# Substitutions in a minibinder against a helix-turn-helix DNA binding domain protein

The target was a helix-turn-helix DNA binding domain protein.

Target sequence: MSNMIELDYDIMTKMVRDVARSVSSSFPQYVTSEDTEGHLWVWVYEKKSQIQKAVEDGPQWEAKIASTLRKVASDYCAREKAAVEGYSVEDLYRYTIPKIKSLLPDIFEYQDWQSFGLKGDGQPSSKPQANQTGDRIAELVDIRAAVKALPEETKELLYLLHVYNYTAENLAEYFDISLEAAKKRMQRAYGAVQRSLGRRDPGAEPSPADRRTVRSNAAWRASQGAQYEG

Starting binder sequence: MKEKIREVIEKIEEAETLEEVENLIDEFLYKYADKNEKLPEVGDHLDMAMDAQNNDGRIDGQPEEKAAEILKKAARQLLEMVLNS

Backbone model:
Amino acid sequence: MSNMIELDYDIMTKMVRDVARSVSSSFPQYVTSEDTEGHLWVWVYEKKSQIQKAVEDGPQWEAKIASTLRKVASDYCAREKAAVEGYSVEDLYRYTIPKIKSLLPDIFEYQDWQSFGLKGDGQPSSKPQANQTGDRIAELVDIRAAVKALPEETKELLYLLHVYNYTAENLAEYFDISLEAAKKRMQRAYGAVQRSLGRRDPGAEPSPADRRTVRSNAAWRASQGAQYEG
Amino acid sequence: MKEKIREVIEKIEEAETLEEVENLIDEFLYKYADKNEKLPEVGDHLDMAMDAQNNDGRIDGQPEEKAAEILKKAARQLLEMVLNS
């Protein structure tokens, strides 16, 4: 009994240090391992009751807390990078989740789009909007390629959501799962699209000189002449 | 269930790219996260592990190969917890 807090402290100290070292190594110009460790300790103190509950809930608490600490550290390091470079954390992703959601309905064939109640008898616009079409078409090509690279199950989920207009409740019934599980599948699908988009925007890795002059990831990518495969 | 977990761990270890590792994780969770009472929470932590490797590191972060190895290690640890529970 008297040693329980000491054991948790030793384990927590090692965990915090290891996570801080690992995560901060991806942001070497923006943060130190020591700064990241300090941020993690603030989180640990603020969430002490939640950590204690995780310890009480079962033997998997170390892996669970470590994965949470990795997320906390990653968010901190990303915010520090954004602050140094003068942009928001959302600008780190060329395609945000809201942006992806706005584009997904448009990547499917027109006849599939009719399942949302839109009529096809009025003819699709027969006149392309060259200035607007150019930017939008590039985004649609990117997201289409990203979705094609995903597992079939993830593509099925995206179809149900954006072609057949399923709600989370409809997904729960379709898969015979809880509503919470259905919402989690939705979150995973959008995350997978975002990760695939990031991978498929294959500009050259930035040189140190290029990074010093670029104010945002979008501006840097434009300066590198990124190529995509369609 | 434990056999499926062992199978995905083995496939993850053999994967060569970050994309391969992420797709294996996503496919596994899509099929099985709701088939074991411990996998929903472990799945949340696997999602966190993937997010931590993809926070726009492709411009300023570690090489994709290193990110893949870190993700493999995290995924193995989390999935082995279910095997050992």

All structures and binding effects described here were predicted computationally, not measured.

## Step 1: Asp56 and Asp60

The binder received leucine in place of Asp56 and glycine in place of Asp60, both in helix 3. Asp56 had no consistent partner, and Asp60 only grazed the target's Ser26 and Lys81.

Predicted binding was greatly improved over the starting design, and both substitutions were kept. Leu56 settled against the target's Val23, Phe27 and Ser74, while Gly60 lay lightly against Ser26 and Phe27. Leucine probably suited this largely nonpolar patch better than a carboxylate, which is costly to strip of water, although the gain could not be assigned to either substitution alone.

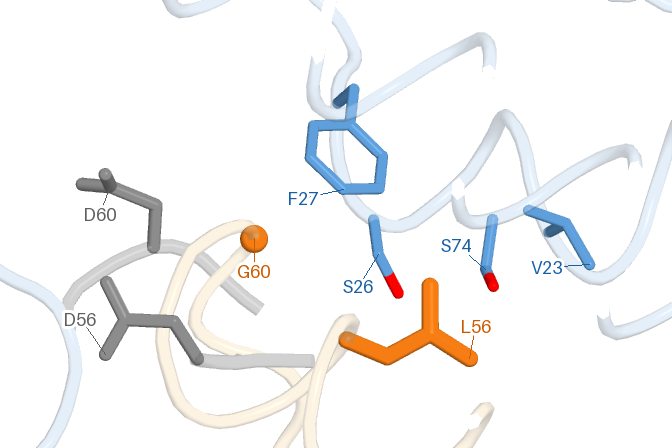
Leucine and glycine in place of Asp56 and Asp60, with the old binder overlaid on the new pose, old side chains in gray, new in orange, and target Val23, Ser26, Phe27 and Ser74 in blue. The close-ups each come from a single predicted structure, whose polar contacts are dashed; only those that persist from model to model count as bonds in the text.

## Step 2: Lys31

Helix 2 took valine in place of Lys31, which had formed a salt bridge with the target's Glu153.

Relative to the best design so far, predicted binding was sharply reduced, so lysine stayed. The variant could not be placed reliably on the target. Loss of the charge pair was a likely cause, perhaps compounded by valine's weak preference for helices.

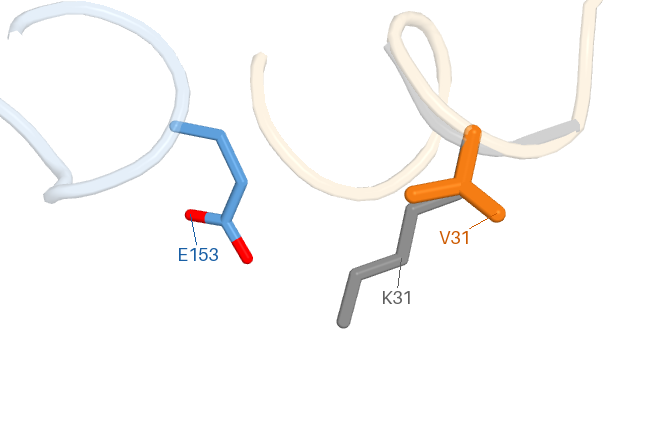
Valine in place of Lys31, overlaid on the earlier pose with target Glu153.

## Step 3: Leu18 and Gly60

This step combined glutamine in place of Leu18, in helix 2, with glutamine in place of Gly60. Leu18 had rested on the target's Arg199, and Gly60 had skimmed its Ser26 and Phe27.

The pair was predicted to be strongly deleterious and was dropped. Gln18 still lay against Arg199, while Gln60 pressed on Ser26 and Phe27 and hydrogen-bonded to the Ser26 backbone. Elsewhere, the binder's His45 lost its hydrogen bond to target Ser67. Added bulk at position 60 may have shifted the binder, but the two substitutions' effects could not be separated.

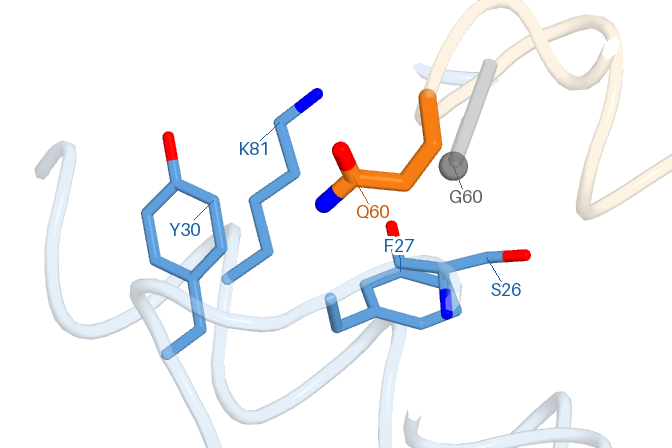
Glutamine in place of Gly60, with target Ser26, Phe27, Tyr30 and Lys81.

## Step 4: Leu29

Next came glutamine in place of Leu29, a helix 2 residue that had leaned on the target's Arg188.

Predicted binding was much reduced, with no dependable arrangement of the complex, and leucine was retained. Arginine offers a hydrocarbon stem as well as a charged tip, and leucine probably covered that stem better than a polar amide could.

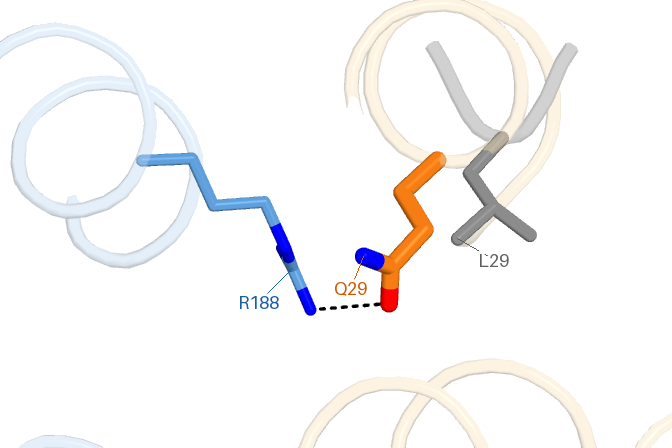
Glutamine in place of Leu29, with target Arg188.

## Step 5: Asp26

In the same helix, phenylalanine was tried in place of Asp26, a salt-bridge partner of the target's Arg195.

This was predicted to be highly deleterious and was not kept. The binder's position became uncertain. An aromatic ring can stack on arginine, but here it presumably could not replace the charge pair, or was too large for the space.

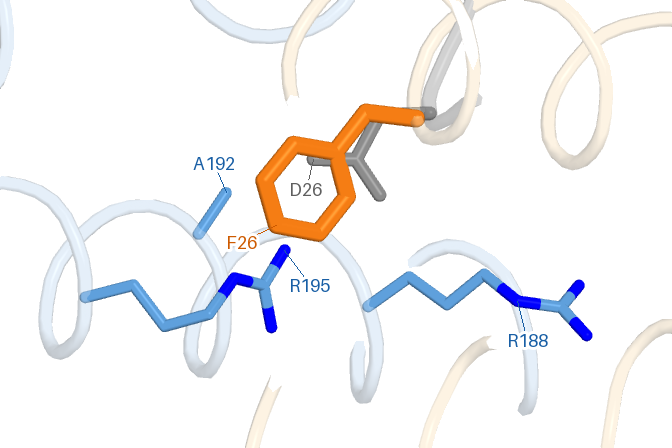
Phenylalanine in place of Asp26, overlaid on the earlier pose with target Arg188, Ala192 and Arg195.

## Step 6: Gly60

Alanine in place of Gly60 added a methyl group where the binder had only brushed the target's Ser26 and Phe27.

Predicted binding was greatly reduced, and glycine stayed. Ala60 made fuller contact with both residues, but the binder's Lys66 lost a hydrogen bond to target Ser25. Every design with aspartate, glutamine or alanine here fared poorly, though only alanine was tested alone. Glycine may have allowed a close approach or a backbone conformation that other residues disfavor.

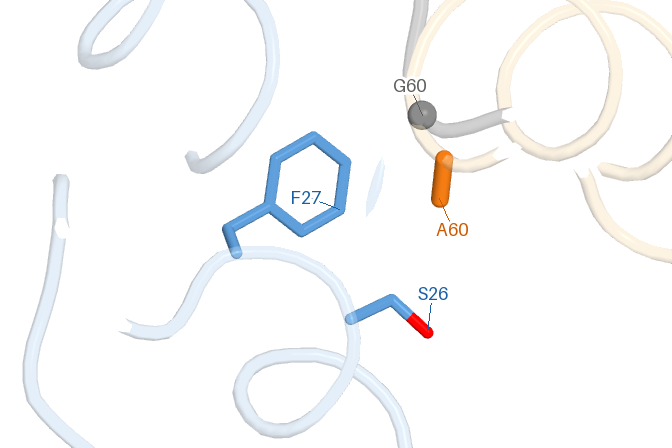
Alanine in place of Gly60, with target Ser26 and Phe27.

## Step 7: Asp51

Helix 3 received isoleucine in place of Asp51, which had lain against the target's Lys71 and formed a salt bridge with its Arg195.

The substitution was predicted to be severely deleterious and was set aside. No well-defined complex emerged. As at position 26, a hydrophobic side chain probably left the charge of Arg195 less well compensated.

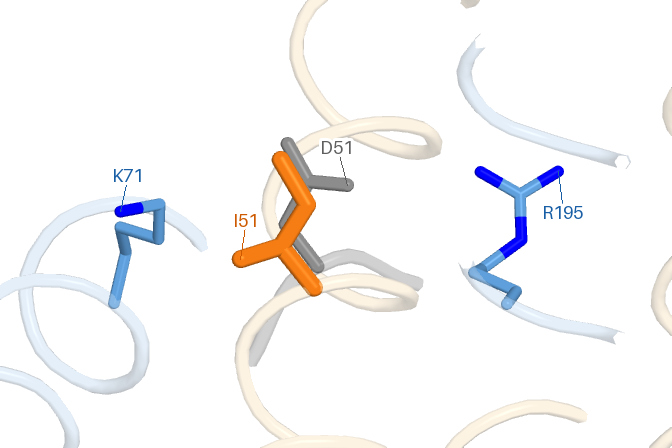
Isoleucine in place of Asp51, overlaid on the earlier pose with target Lys71 and Arg195.

## Step 8: Glu41

Lysine in place of Glu41 reversed a charge early in helix 3, where the glutamate had lain along the target's Lys64 in a salt bridge.

Predicted binding was steeply reduced, so Glu41 remained. The modelled complex was too uncertain to interpret, but the likely problem was that attraction to Lys64 had become repulsion.

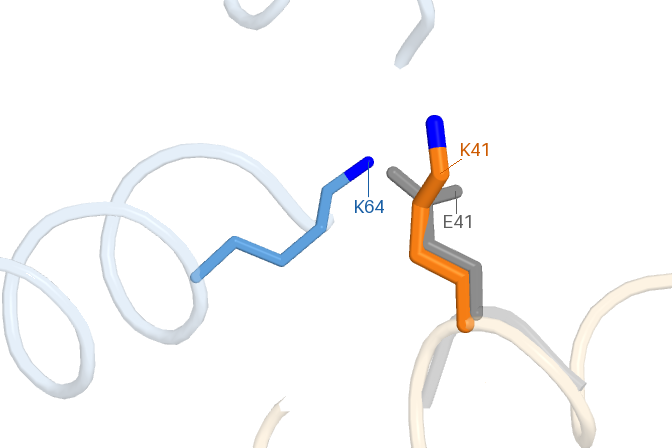
Lysine in place of Glu41, overlaid on the earlier pose with target Lys64.

## Step 9: Lys31

This variant carried glutamate in place of Lys31, the binder's salt-bridge partner for target Glu153.

It was predicted to be strongly deleterious, gave no trustworthy binding geometry, and was discarded. Two neighboring carboxylates would be expected to repel. Because glutamate is comfortable in helices, the missing positive charge was the simplest explanation covering both this result and that for valine.

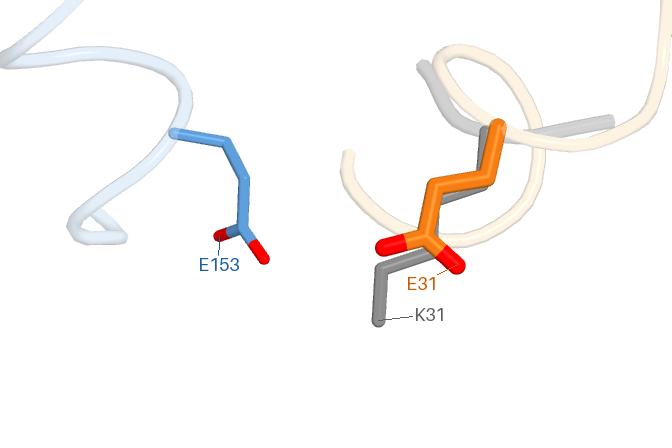
Glutamate in place of Lys31, overlaid on the earlier pose with target Glu153.

## Step 10: Met81

In helix 4, isoleucine was put in place of Met81, which had rested against the target's Gln60.

Predicted binding was greatly reduced, and methionine was kept. The variant had no clear position on the target. Isoleucine is hydrophobic too, but it is shorter and branches next to the backbone, so it may have lacked the necessary reach and flexibility.

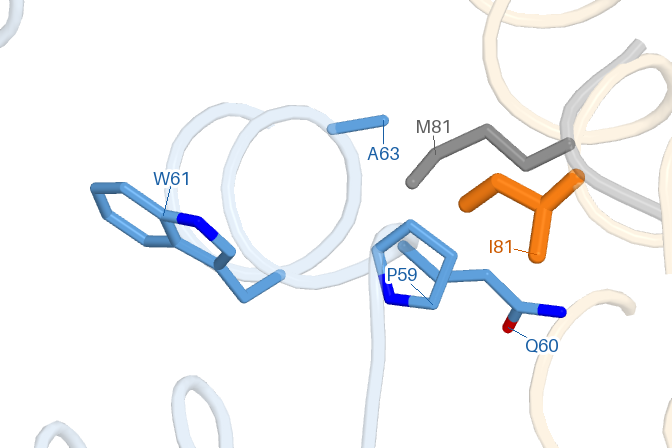
Isoleucine in place of Met81, overlaid on the earlier pose with target Pro59, Gln60, Trp61 and Ala63.

## Step 11: Met81

Valine in place of Met81 put a smaller side chain at the same contact with target Gln60.

This too was predicted to be highly deleterious and was dropped, with the binder's placement again unresolved. Together, the two variants suggested that methionine's long, unbranched shape mattered beyond its hydrophobicity.

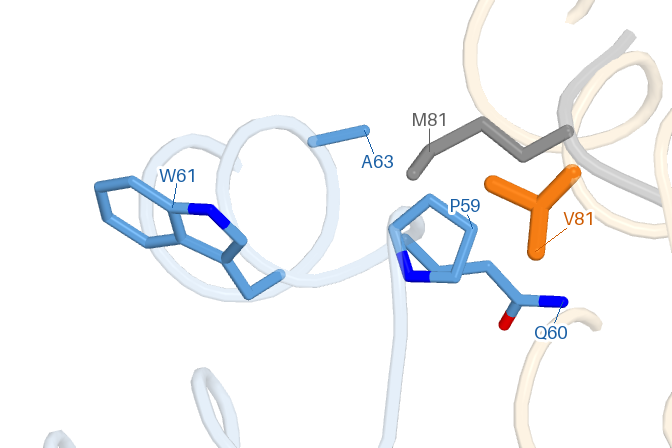
Valine in place of Met81, overlaid on the earlier pose with target Pro59, Gln60, Trp61 and Ala63.

## Step 12: Gly57

Helix 3 took tyrosine in place of Gly57, which had made no persistent contact with the target.

Predicted binding was improved, and this became the best design so far. Tyr57 lay against target Arg199, and the binder's Met48 gained contact with target Lys71. In exchange, binder Glu19 lost its salt bridge to target Arg200, Leu56 its contact with Ser74, and Lys66 its hydrogen bond to Ser25. A broad aromatic face against arginine apparently outweighed these losses. The result also suggested that losing the Lys66 bond did not by itself explain step 6.

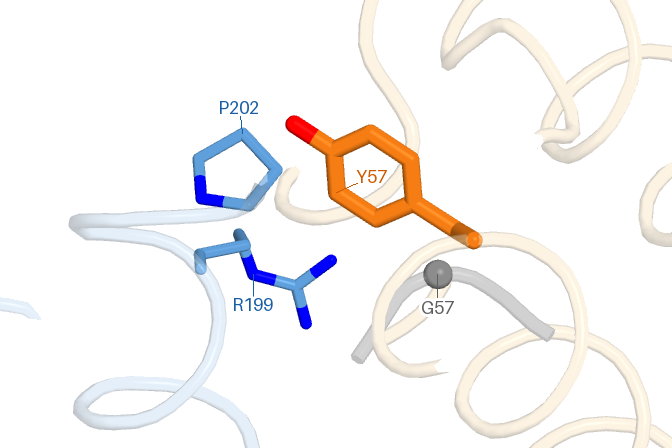
Tyrosine in place of Gly57, with target Arg199 and Pro202.

## Step 13: Arg58

One residue along, glycine was tried in place of Arg58, which had nestled against the target's Tyr93 and Gly198.

The substitution was predicted to be deleterious, so arginine stayed. Gly58 made a main-chain hydrogen bond with the backbone of target Gly203. In binder helix 2, however, Asn23 lost its hydrogen bond to the target's Ala149 backbone and its contact with Pro151, and binder Tyr30 parted from target Phe175. The long arginine side chain may have helped seat the whole binder.

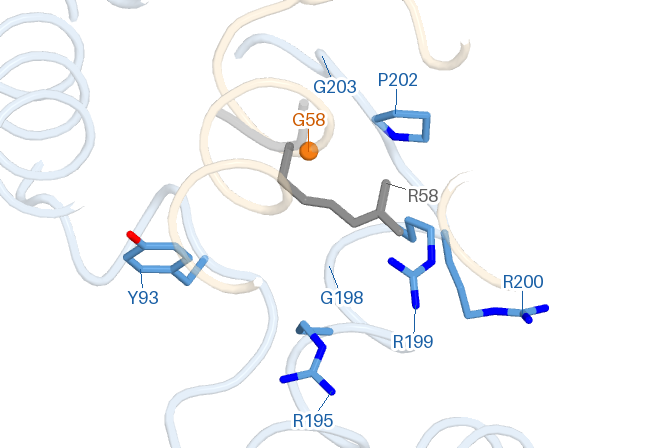
Glycine in place of Arg58, with target Tyr93, Arg195, Gly198, Arg199, Arg200, Pro202 and Gly203.

## Step 14: Pro40

Near the start of helix 3, aspartate went in place of Pro40, which had no regular partner on the target.

Predicted binding was improved, and the substitution was carried forward. Asp40 formed salt bridges with the target's Lys184 and Arg188, and its backbone hydrogen-bonded to Arg188. Binder Glu19 regained its salt bridge to target Arg200 and His45 gained a hydrogen bond to target Thr68, while binder Asp47 lost its pairing with Lys184. The benefit probably came from bringing a carboxylate to this basic patch, though removing proline may also have eased the backbone.

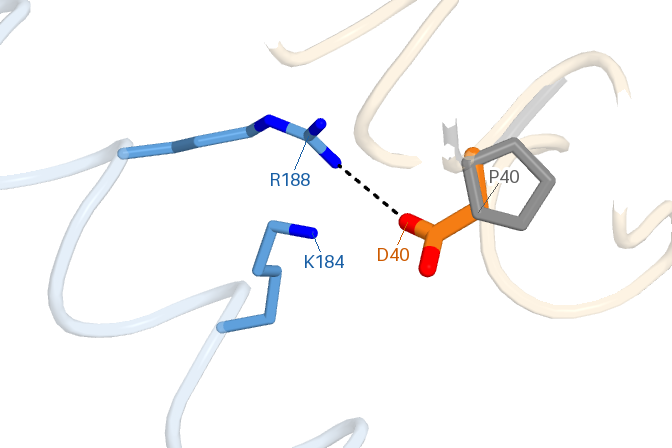
Aspartate in place of Pro40, with target Lys184 and Arg188.

## Step 15: Glu41

Aspartate in place of Glu41 shortened a side chain that had paired with the target's Lys64 while sitting near the like charge of its Asp57.

Predicted binding was essentially unchanged, and glutamate was retained. Asp41 kept both the salt bridge and the acidic neighbor, while the backbone of binder Asp40 lost its hydrogen bond to target Arg188. Set beside the lysine variant, this suggested that charge mattered more than length here.

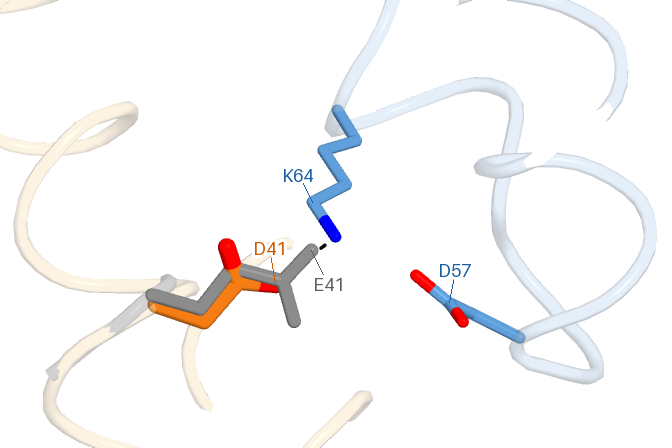
Aspartate in place of Glu41, with target Asp57 and Lys64.

## The best design and what the target favored

The best design overall came from step 14. It carried Asp40, Leu56, Tyr57 and Gly60, its interface was modelled with confidence, and its predicted binding was greatly improved over the start.

Final binder sequence: MKEKIREVIEKIEEAETLEEVENLIDEFLYKYADKNEKLDEVGDHLDMAMDAQNNLYRIGGQPEEKAAEILKKAARQLLEMVLNS

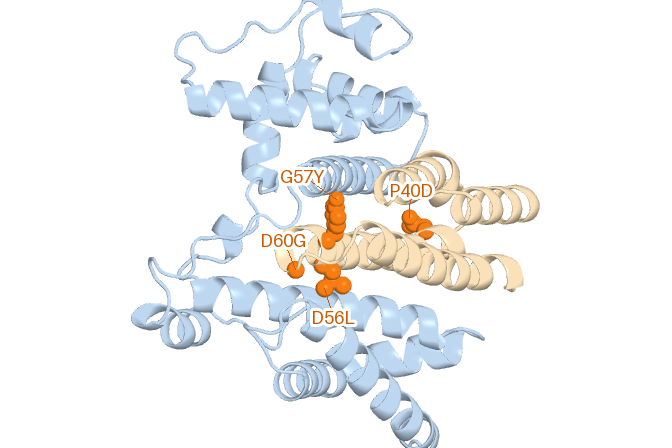
The final complex, with the target in pale blue, the binder in pale orange and side chains that differ from the start as orange spheres.

The predictions favored acidic binder residues facing the target's basic ones: Asp26 and Asp51 at Arg195, Asp40 at Lys184 and Arg188, and either glutamate or aspartate at position 41 beside Lys64. Opposite the target's Glu153, they favored the positive charge of Lys31.

Around these charge pairs, they favored Leu29 against target Arg188, an unbranched Met81 against Gln60, an aromatic Tyr57 against Arg199, and the long Arg58 against Tyr93 and Gly198. Near the target's Phe27, the preferred combination was a nonpolar Leu56 with glycine at position 60.

They disfavored removing or reversing the paired charges, making position 29 polar, using β-branched residues at 81, removing the side chain at 58, and adding even a methyl group at 60. The predicted gains all came from positions that had previously made little or no contact with the target.